# Fitting a nanobody to the helices of a Spy/CpxP chaperone

How does a binder grip a surface that offers so little to hold? Our target is a Spy/CpxP family protein refolding chaperone from an unclassified Thiomonas, possibly just one domain of it. The site is helical, with small alanines, flexible polar side chains, scattered charges and only a few larger greasy groups. A binder must cover the nonpolar patches while accommodating the polar atoms between them.

The target sequence: MGMMGERGMAAGMMGRGDPTARMENRLGAMKAQLQITPQQEPAWDAFKAQAKKQADAMQSMRTTLFEAKGNAPERMEQRTQLMQARVAGMETMTAAMKTLYAELSPGQQAILNQQFGAMRGTRRGAPAGAQ

The starting nanobody: QVQLQESGGGLVQAGGSLRLSCAASGSIFNIYLLGWYRQAPGKLRELVAAILDGDVLRYADSVKGRFTISRDNAKNTVYLQMNSLKAEDTAVYYCNAFEISSGKFYKYWGQGTQVTVSS

Backbone model:
Amino acid sequence: MGMMGERGMAAGMMGRGDPTARMENRLGAMKAQLQITPQQEPAWDAFKAQAKKQADAMQSMRTTLFEAKGNAPERMEQRTQLMQARVAGMETMTAAMKTLYAELSPGQQAILNQQFGAMRGTRRGAPAGAQ
Amino acid sequence: QVQLQESGGGLVQAGGSLRLSCAASGSIFNIYLLGWYRQAPGKLRELVAAILDGDVLRYADSVKGRFTISRDNAKNTVYLQMNSLKAEDTAVYYCNAFEISSGKFYKYWGQGTQVTVSS
Repeated sequence: MGMMGERGMAAGMMGRGDPTARMENRLGAMKAQLQITPQQEPAWDAFKAQAKKQADAMQSMRTTLFEAKGNAPERMEQRTQLMQARVAGMETMTAAMKTLYAELSPGQQAILNQQFGAMRGTRRGAPAGAQ
Repeated sequence: QVQLQESGGGLVQAGGSLRLSCAASGSIFNIYLLGWYRQAPGKLRELVAAILDGDVLRYADSVKGRFTISRDNAKNTVYLQMNSLKAEDTAVYYCNAFEISSGKFYKYWGQGTQVTVSS
């Protein structure tokens, strides 16, 4: 056990996981559960590409802000500008979701709605975008 | 080493129109956002309009229906058509690009162009 607290903390920080890989796993499970048909594949692929792009953007923002230079006000301003850009960029994912959703059958839509409700940040005390 | 150069600002009466242009020199790979921000005195710089991946367009609520963003790839230029201008649109307008490269964001800003809407 020894220095497990210190190693555990360091491992936890280094082992936060790659958001892109976690997103790919969730997307793979979702595709399988929805049984996406060949006719639906183009809309699915577009949604998947945007989800992966936003996961990459999230990781890139984290790296950029961690390495940021400047005094505190300058770093806060950079954070605000990046957050504004990130919020705008997420519109591409929303647009792709709407396009995919319109291609799904009612049964597939019901499955997607249920899966989305069970996504990360569960209801139990997670403040995550239950909205 | 991308440079952005704005033009088209000036003084205009409320209800009038202006068209801003932003010429880019150099190439930007993996553009995440290409568009316009504005900053009024004493305020934070805010996103006004953007072109995103897949030509998805985004507008601030305060300008929807009045402003139109577009680009001309042959001229490497981004435009902001501003109609029905209001005094609250008075600001310095900045052309902007965000790029993701090598796992980081890079940002590019023009020098800004003043838009002043009278009365």

Residues are numbered sequentially along each chain, without an antibody numbering scheme. Every structure here is computed, and every verdict on binding comes from a prediction about the interface, with nothing measured. Each variant is compared with the baseline, the best design so far.

## 1. Y32→F and F105→L

In the binder's CDR1, Y32 hydrogen-bonds to target Q54 and R86 and rests against A57, R86 and G89. In CDR3, F105 lies across target A57, S60, M61, T64, L82 and R86. We remove the hydroxyl from one and the ring from the other.

Predicted binding is far weaker. The model cannot place the binder with confidence, so we have no new contacts to read, and either change could be responsible.

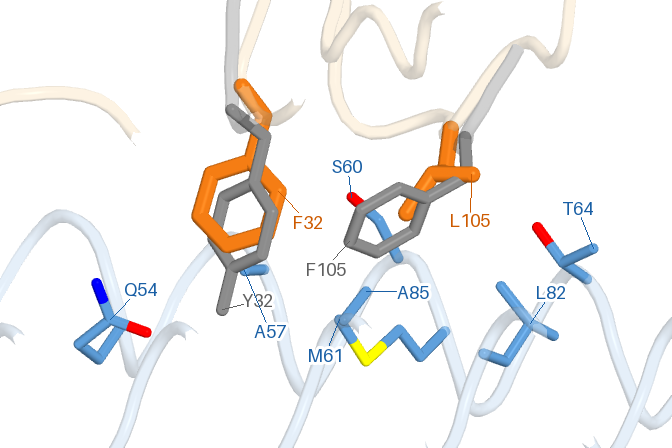
Y32→F and F105→L near target Q54, A57, M61 and L82, with old side chains in gray, new ones in orange and target residues in blue. In every panel, a dashed line is a polar contact in that particular model; the text counts only contacts that most of the models share.

## 2. G54→A and F98→W

Binder G54, in CDR2, has no lasting contact with the target. F98, in CDR3, sits against target Q81, L82 and A85. Both grow larger.

The pair makes predicted binding stronger and enters the baseline. W98 covers the same residues as before, while A54 just grazes target Q50. A broader ring or a stiffer loop might help, but we cannot separate the two.

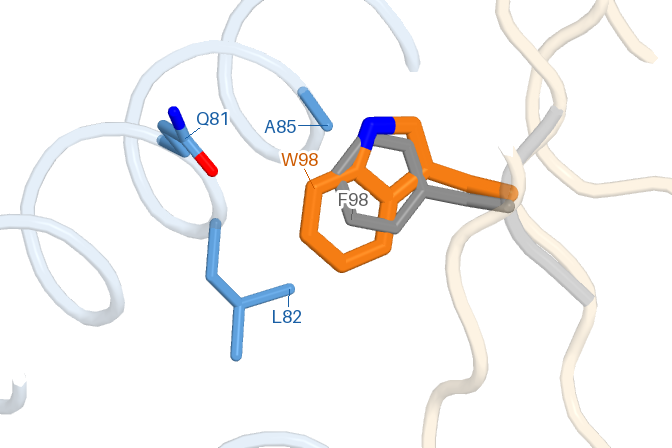
F98→W beside target Q81, L82 and A85.

## 3. L52→T and K107→S

The binder's L52, in CDR2, leans on target A88, G89 and T92, and K107, in CDR3, hydrogen-bonds to target Q81. Both become small hydroxyl-bearing residues.

Predicted binding is stronger, and we carry both forward. T52 still touches A88 and T92 and now hydrogen-bonds to T92, while S107 finds no regular partner. Binder Y37 gains a hydrogen bond to target Q84, and binder Y32 shifts toward target Q54. Threonine plausibly suits this partly polar patch, though the gain belongs to the pair.

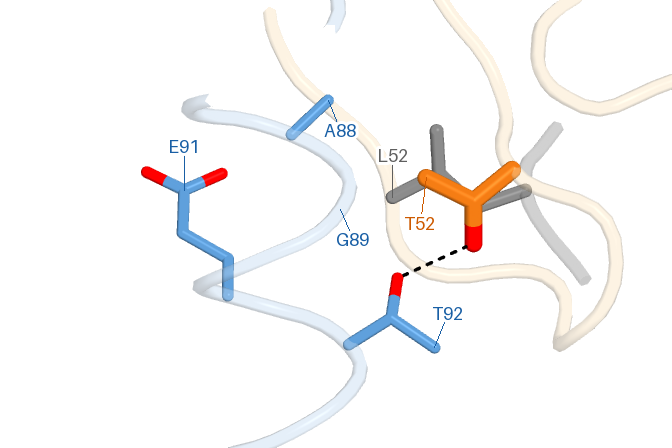
L52→T with target A88, G89, E91 and T92.

## 4. F105→S

Now binder F105 changes alone. Its ring spans the target patch around M61 and L82, and its backbone hydrogen-bonds to target T64.

With serine, predicted binding is much weaker. The backbone bond survives and the hydroxyl adds a bond to T64, but all the ring's packing disappears. A hydrogen bond apparently cannot repay the loss of so much nonpolar contact.

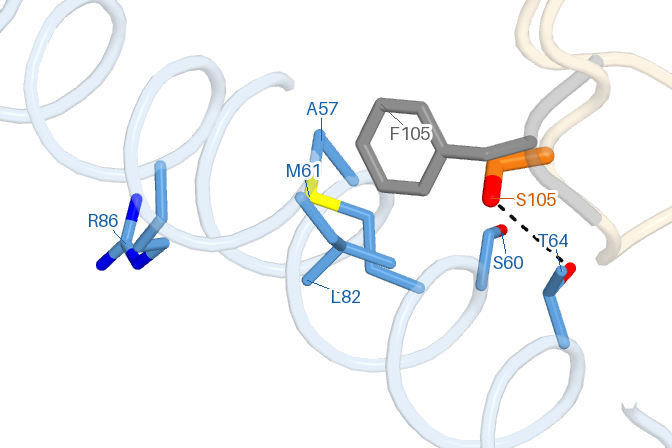
F105→S among target A57, S60, M61, T64, L82 and R86.

## 5. D53→T

Binder D53, in CDR2, forms a salt bridge with target K53 and a hydrogen bond with target Q50. Threonine removes its charge.

The result is weaker predicted binding. T53 hydrogen-bonds to the lysine, but the salt bridge and the Q50 bond are gone, and binder T52 slips off target A88. A carboxylate is probably the better partner for that positive charge.

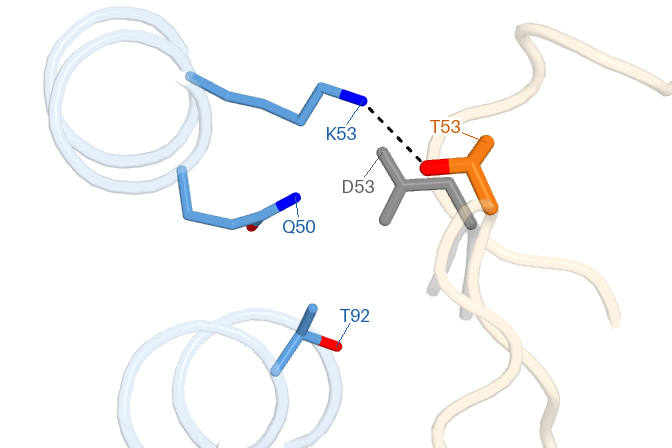
D53→T near target Q50, K53 and T92.

## 6. W98→L

The binder's W98 covers target Q81, L82 and A85. Leucine keeps the position greasy with much less bulk.

Predicted binding comes out stronger, so L98 joins the baseline. It retains Q81 and L82, and binder N96 and S107 both gain hydrogen bonds to Q81. Elsewhere, binder Y32 lets go of target R86, and binder D53 of target Q50. Removing the indole may let polar neighbours reach Q81.

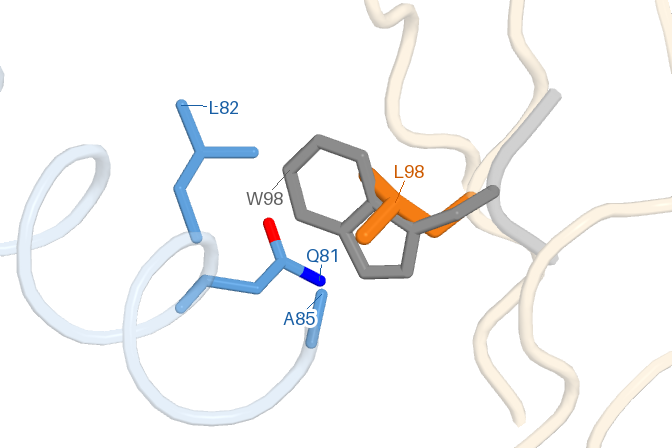
W98→L against target Q81, L82 and A85.

## 7. I100→R

Binder I100, in CDR3, touches target A57. Arginine brings length and a positive charge.

Predicted binding is essentially unchanged, and we keep isoleucine. R100 reaches target D56 and S60 and hydrogen-bonds to S60, but it leaves A57, and binder F105 loses its packing against target T64. Gains and losses seem to cancel.

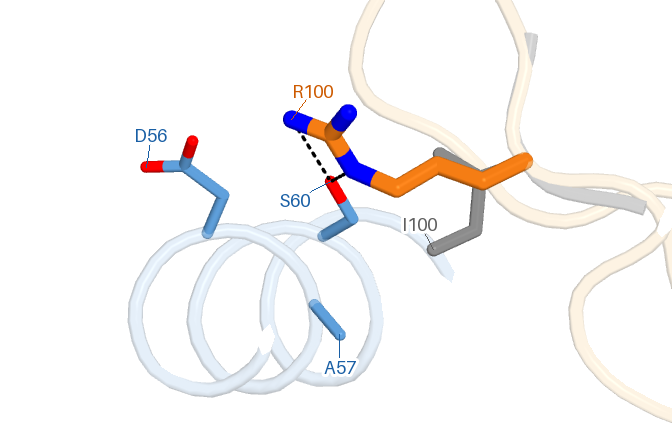
I100→R near target D56, A57 and S60.

## 8. Y32→R

In this baseline, binder Y32 hydrogen-bonds to target Q54 and nestles against both Q54 and A57. Arginine can also donate hydrogen bonds, but it has no aromatic ring.

Predicted binding becomes far weaker, and no reliable arrangement of the complex emerges. We can only infer that a flexible, charged chain is a poor substitute for the ring, perhaps especially so close to target K53.

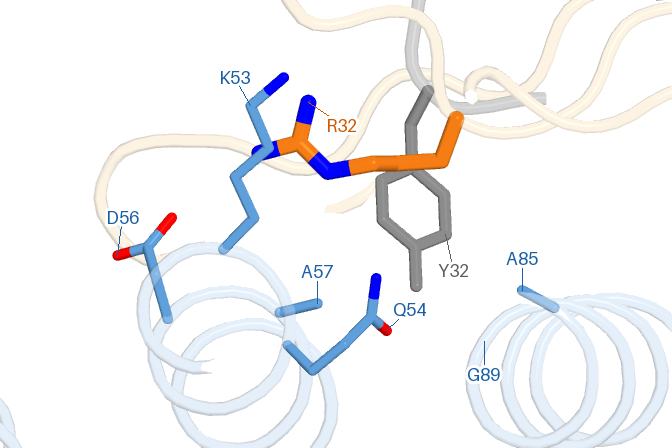
Y32→R with target K53, Q54, D56 and A57.

## 9. R58→L

The binder's R58, in CDR2, runs along target V87, A88 and E91 and makes a salt bridge with E91. Leucine offers only hydrocarbon.

Predicted binding holds about level, and arginine stays. L58 touches the same residues without the salt bridge, while binder T52 loses its hydrogen bond to target T92. This suggests that covering the patch matters more here than pairing charges.

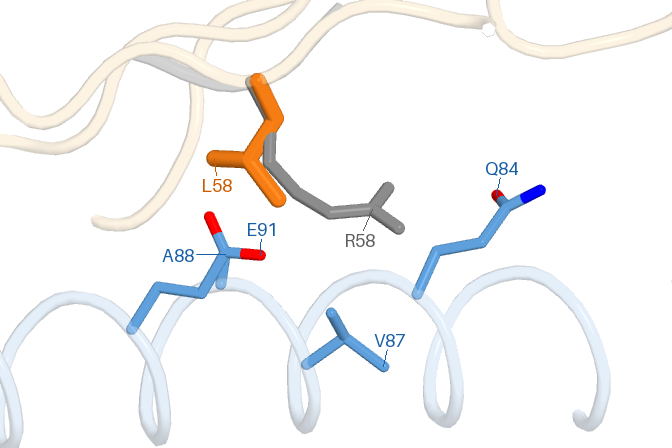
R58→L along target Q84, V87, A88 and E91.

## 10. S101→L and S107→L

Both serines lie in the binder's CDR3. S101 makes no consistent target contact, and S107 hydrogen-bonds to target Q81.

Together, the leucines give weaker predicted binding. L101 still finds no partner, and L107 presses against Q81 without a hydrogen bond. Binder Y37 and T52 also lose their bonds to target Q84 and T92, although binder R58 gains one to Q84. Lost polar contacts or an exposed leucine could each contribute.

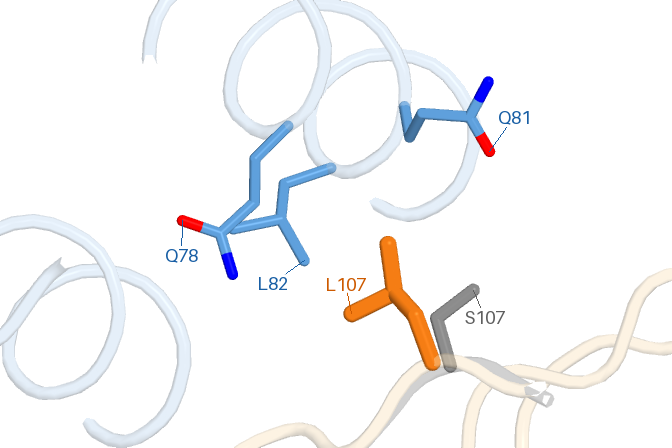
S107→L near target Q78, Q81 and L82.

## 11. S107→D

Here binder S107, the hydrogen-bond partner of target Q81, changes alone and acquires a negative charge.

Predicted binding is weaker. D107 only brushes Q81, and binder L98 loses contact with target L82. A carboxylate is costly to strip of water, and it seems to find no compensating bond here.

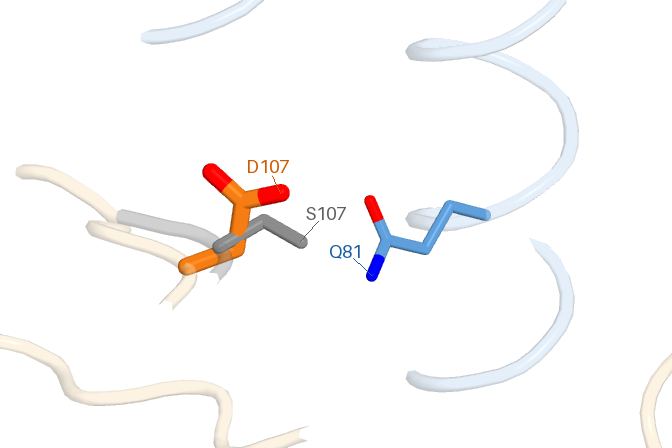
S107→D beside target Q81.

## 12. Y32→D

We return to binder Y32, resting against target Q54 and A57, and substitute a short, acidic side chain.

Much weaker predicted binding follows. D32 makes only glancing contact with target K53 and leaves Q54 and A57 behind, while binder L98 comes away from target L82. Since both charges fare badly here, the likely requirement is tyrosine's shape and neutral, partly polar character.

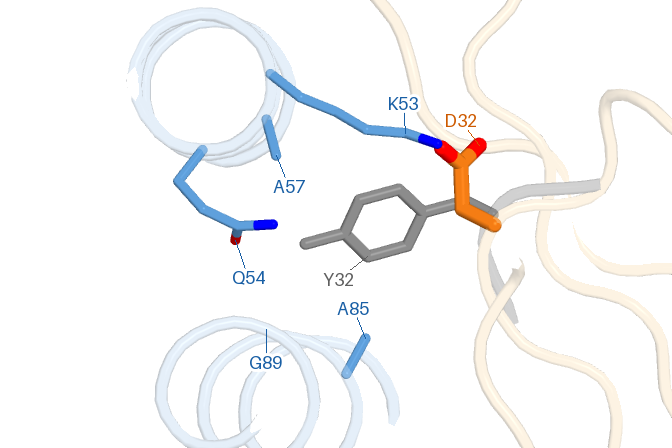
Y32→D near target K53, Q54 and A57.

## 13. L98→I and F105→Y

Binder L98 contacts target Q81 and L82, and binder F105 covers the neighbouring patch around target M61. We move a branch point and add a hydroxyl.

Predicted binding is far weaker. Y105 keeps the ring's contacts and adds a hydrogen bond to the backbone of target A57. I98, however, loses L82 and merely skims target Q81 and A85. Isoleucine may fit badly, or the hydroxyl may crowd the patch, but the contacts do not settle why the drop is so large.

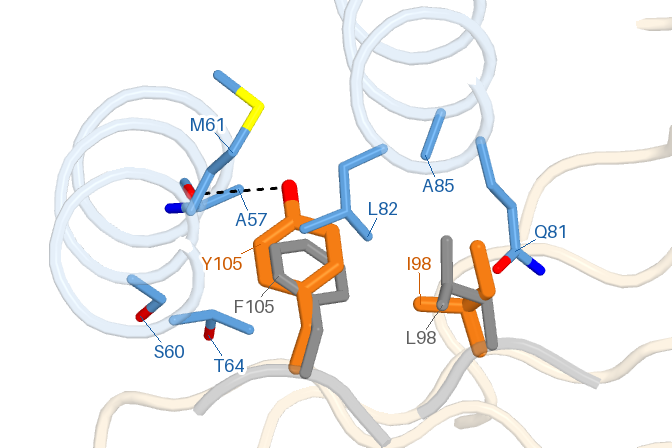
L98→I and F105→Y with target A57, M61, Q81, L82 and A85.

## 14. L57→R and F105→K

Binder L57, in CDR2, scarcely reaches target E91, whereas binder F105 lies broadly over target M61, L82 and their neighbours. Both become positively charged.

This variant has much weaker predicted binding. Neither new side chain holds on to the target, and binder K104 loses its salt bridge with target E67. Given the serine result, losing F105 is the likelier cause, though R57 is not tested alone.

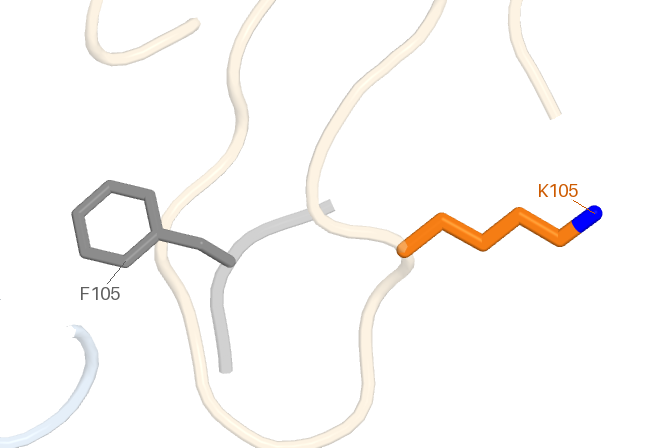
F105→K, with the old binder superimposed on the new pose.

## 15. L33→N and L98→F

Binder L33, in CDR1, sits over target A85 and A88, and binder L98 meets target Q81 and L82. The first turns polar and the second regains its original ring.

Predicted binding is far weaker, and the binder's placement is too uncertain to interpret. Because the starting design accommodates F98, suspicion falls on an amide facing alanine methyl groups. Still, the surroundings of position 98 have changed, so either change may matter.

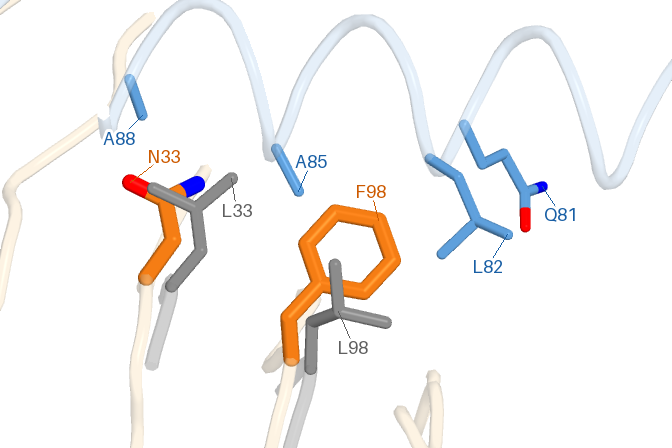
L33→N and L98→F near target Q81, L82, A85 and A88.

## What this target wants

The best design is variant 6: QVQLQESGGGLVQAGGSLRLSCAASGSIFNIYLLGWYRQAPGKLRELVAAITDADVLRYADSVKGRFTISRDNAKNTVYLQMNSLKAEDTAVYYCNALEISSGKFYSYWGQGTQVTVSS

Relative to the start, it carries L52→T, G54→A, F98→L and K107→S. Its predicted binding is far stronger, and its interface is modelled with confidence.

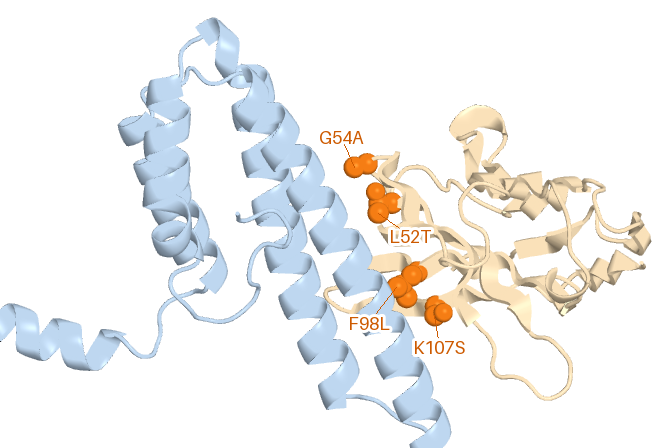
The final complex, with the target in pale blue, the binder in pale orange and the side chains that differ from the start as orange spheres.

The predictions favor aromatic anchors on the binder: Y32 against target Q54 and A57, and F105 across target M61 and L82. Every variant that alters either has far weaker predicted binding. They also favor leucine over tryptophan at binder position 98, beside target Q81 and L82, and, less certainly, leucine at 33 over the target's alanines.

Around this core, the models prefer an acidic binder D53 facing target K53, and the best design has small hydroxyl groups at binder positions 52 and 107, bonding to target T92 and Q81. Binder positions 58 and 100 look more tolerant. The predictions argue against a charge at 32, a small polar residue at 105, an aspartate at 107, and giving up broad nonpolar contact for an extra hydrogen bond.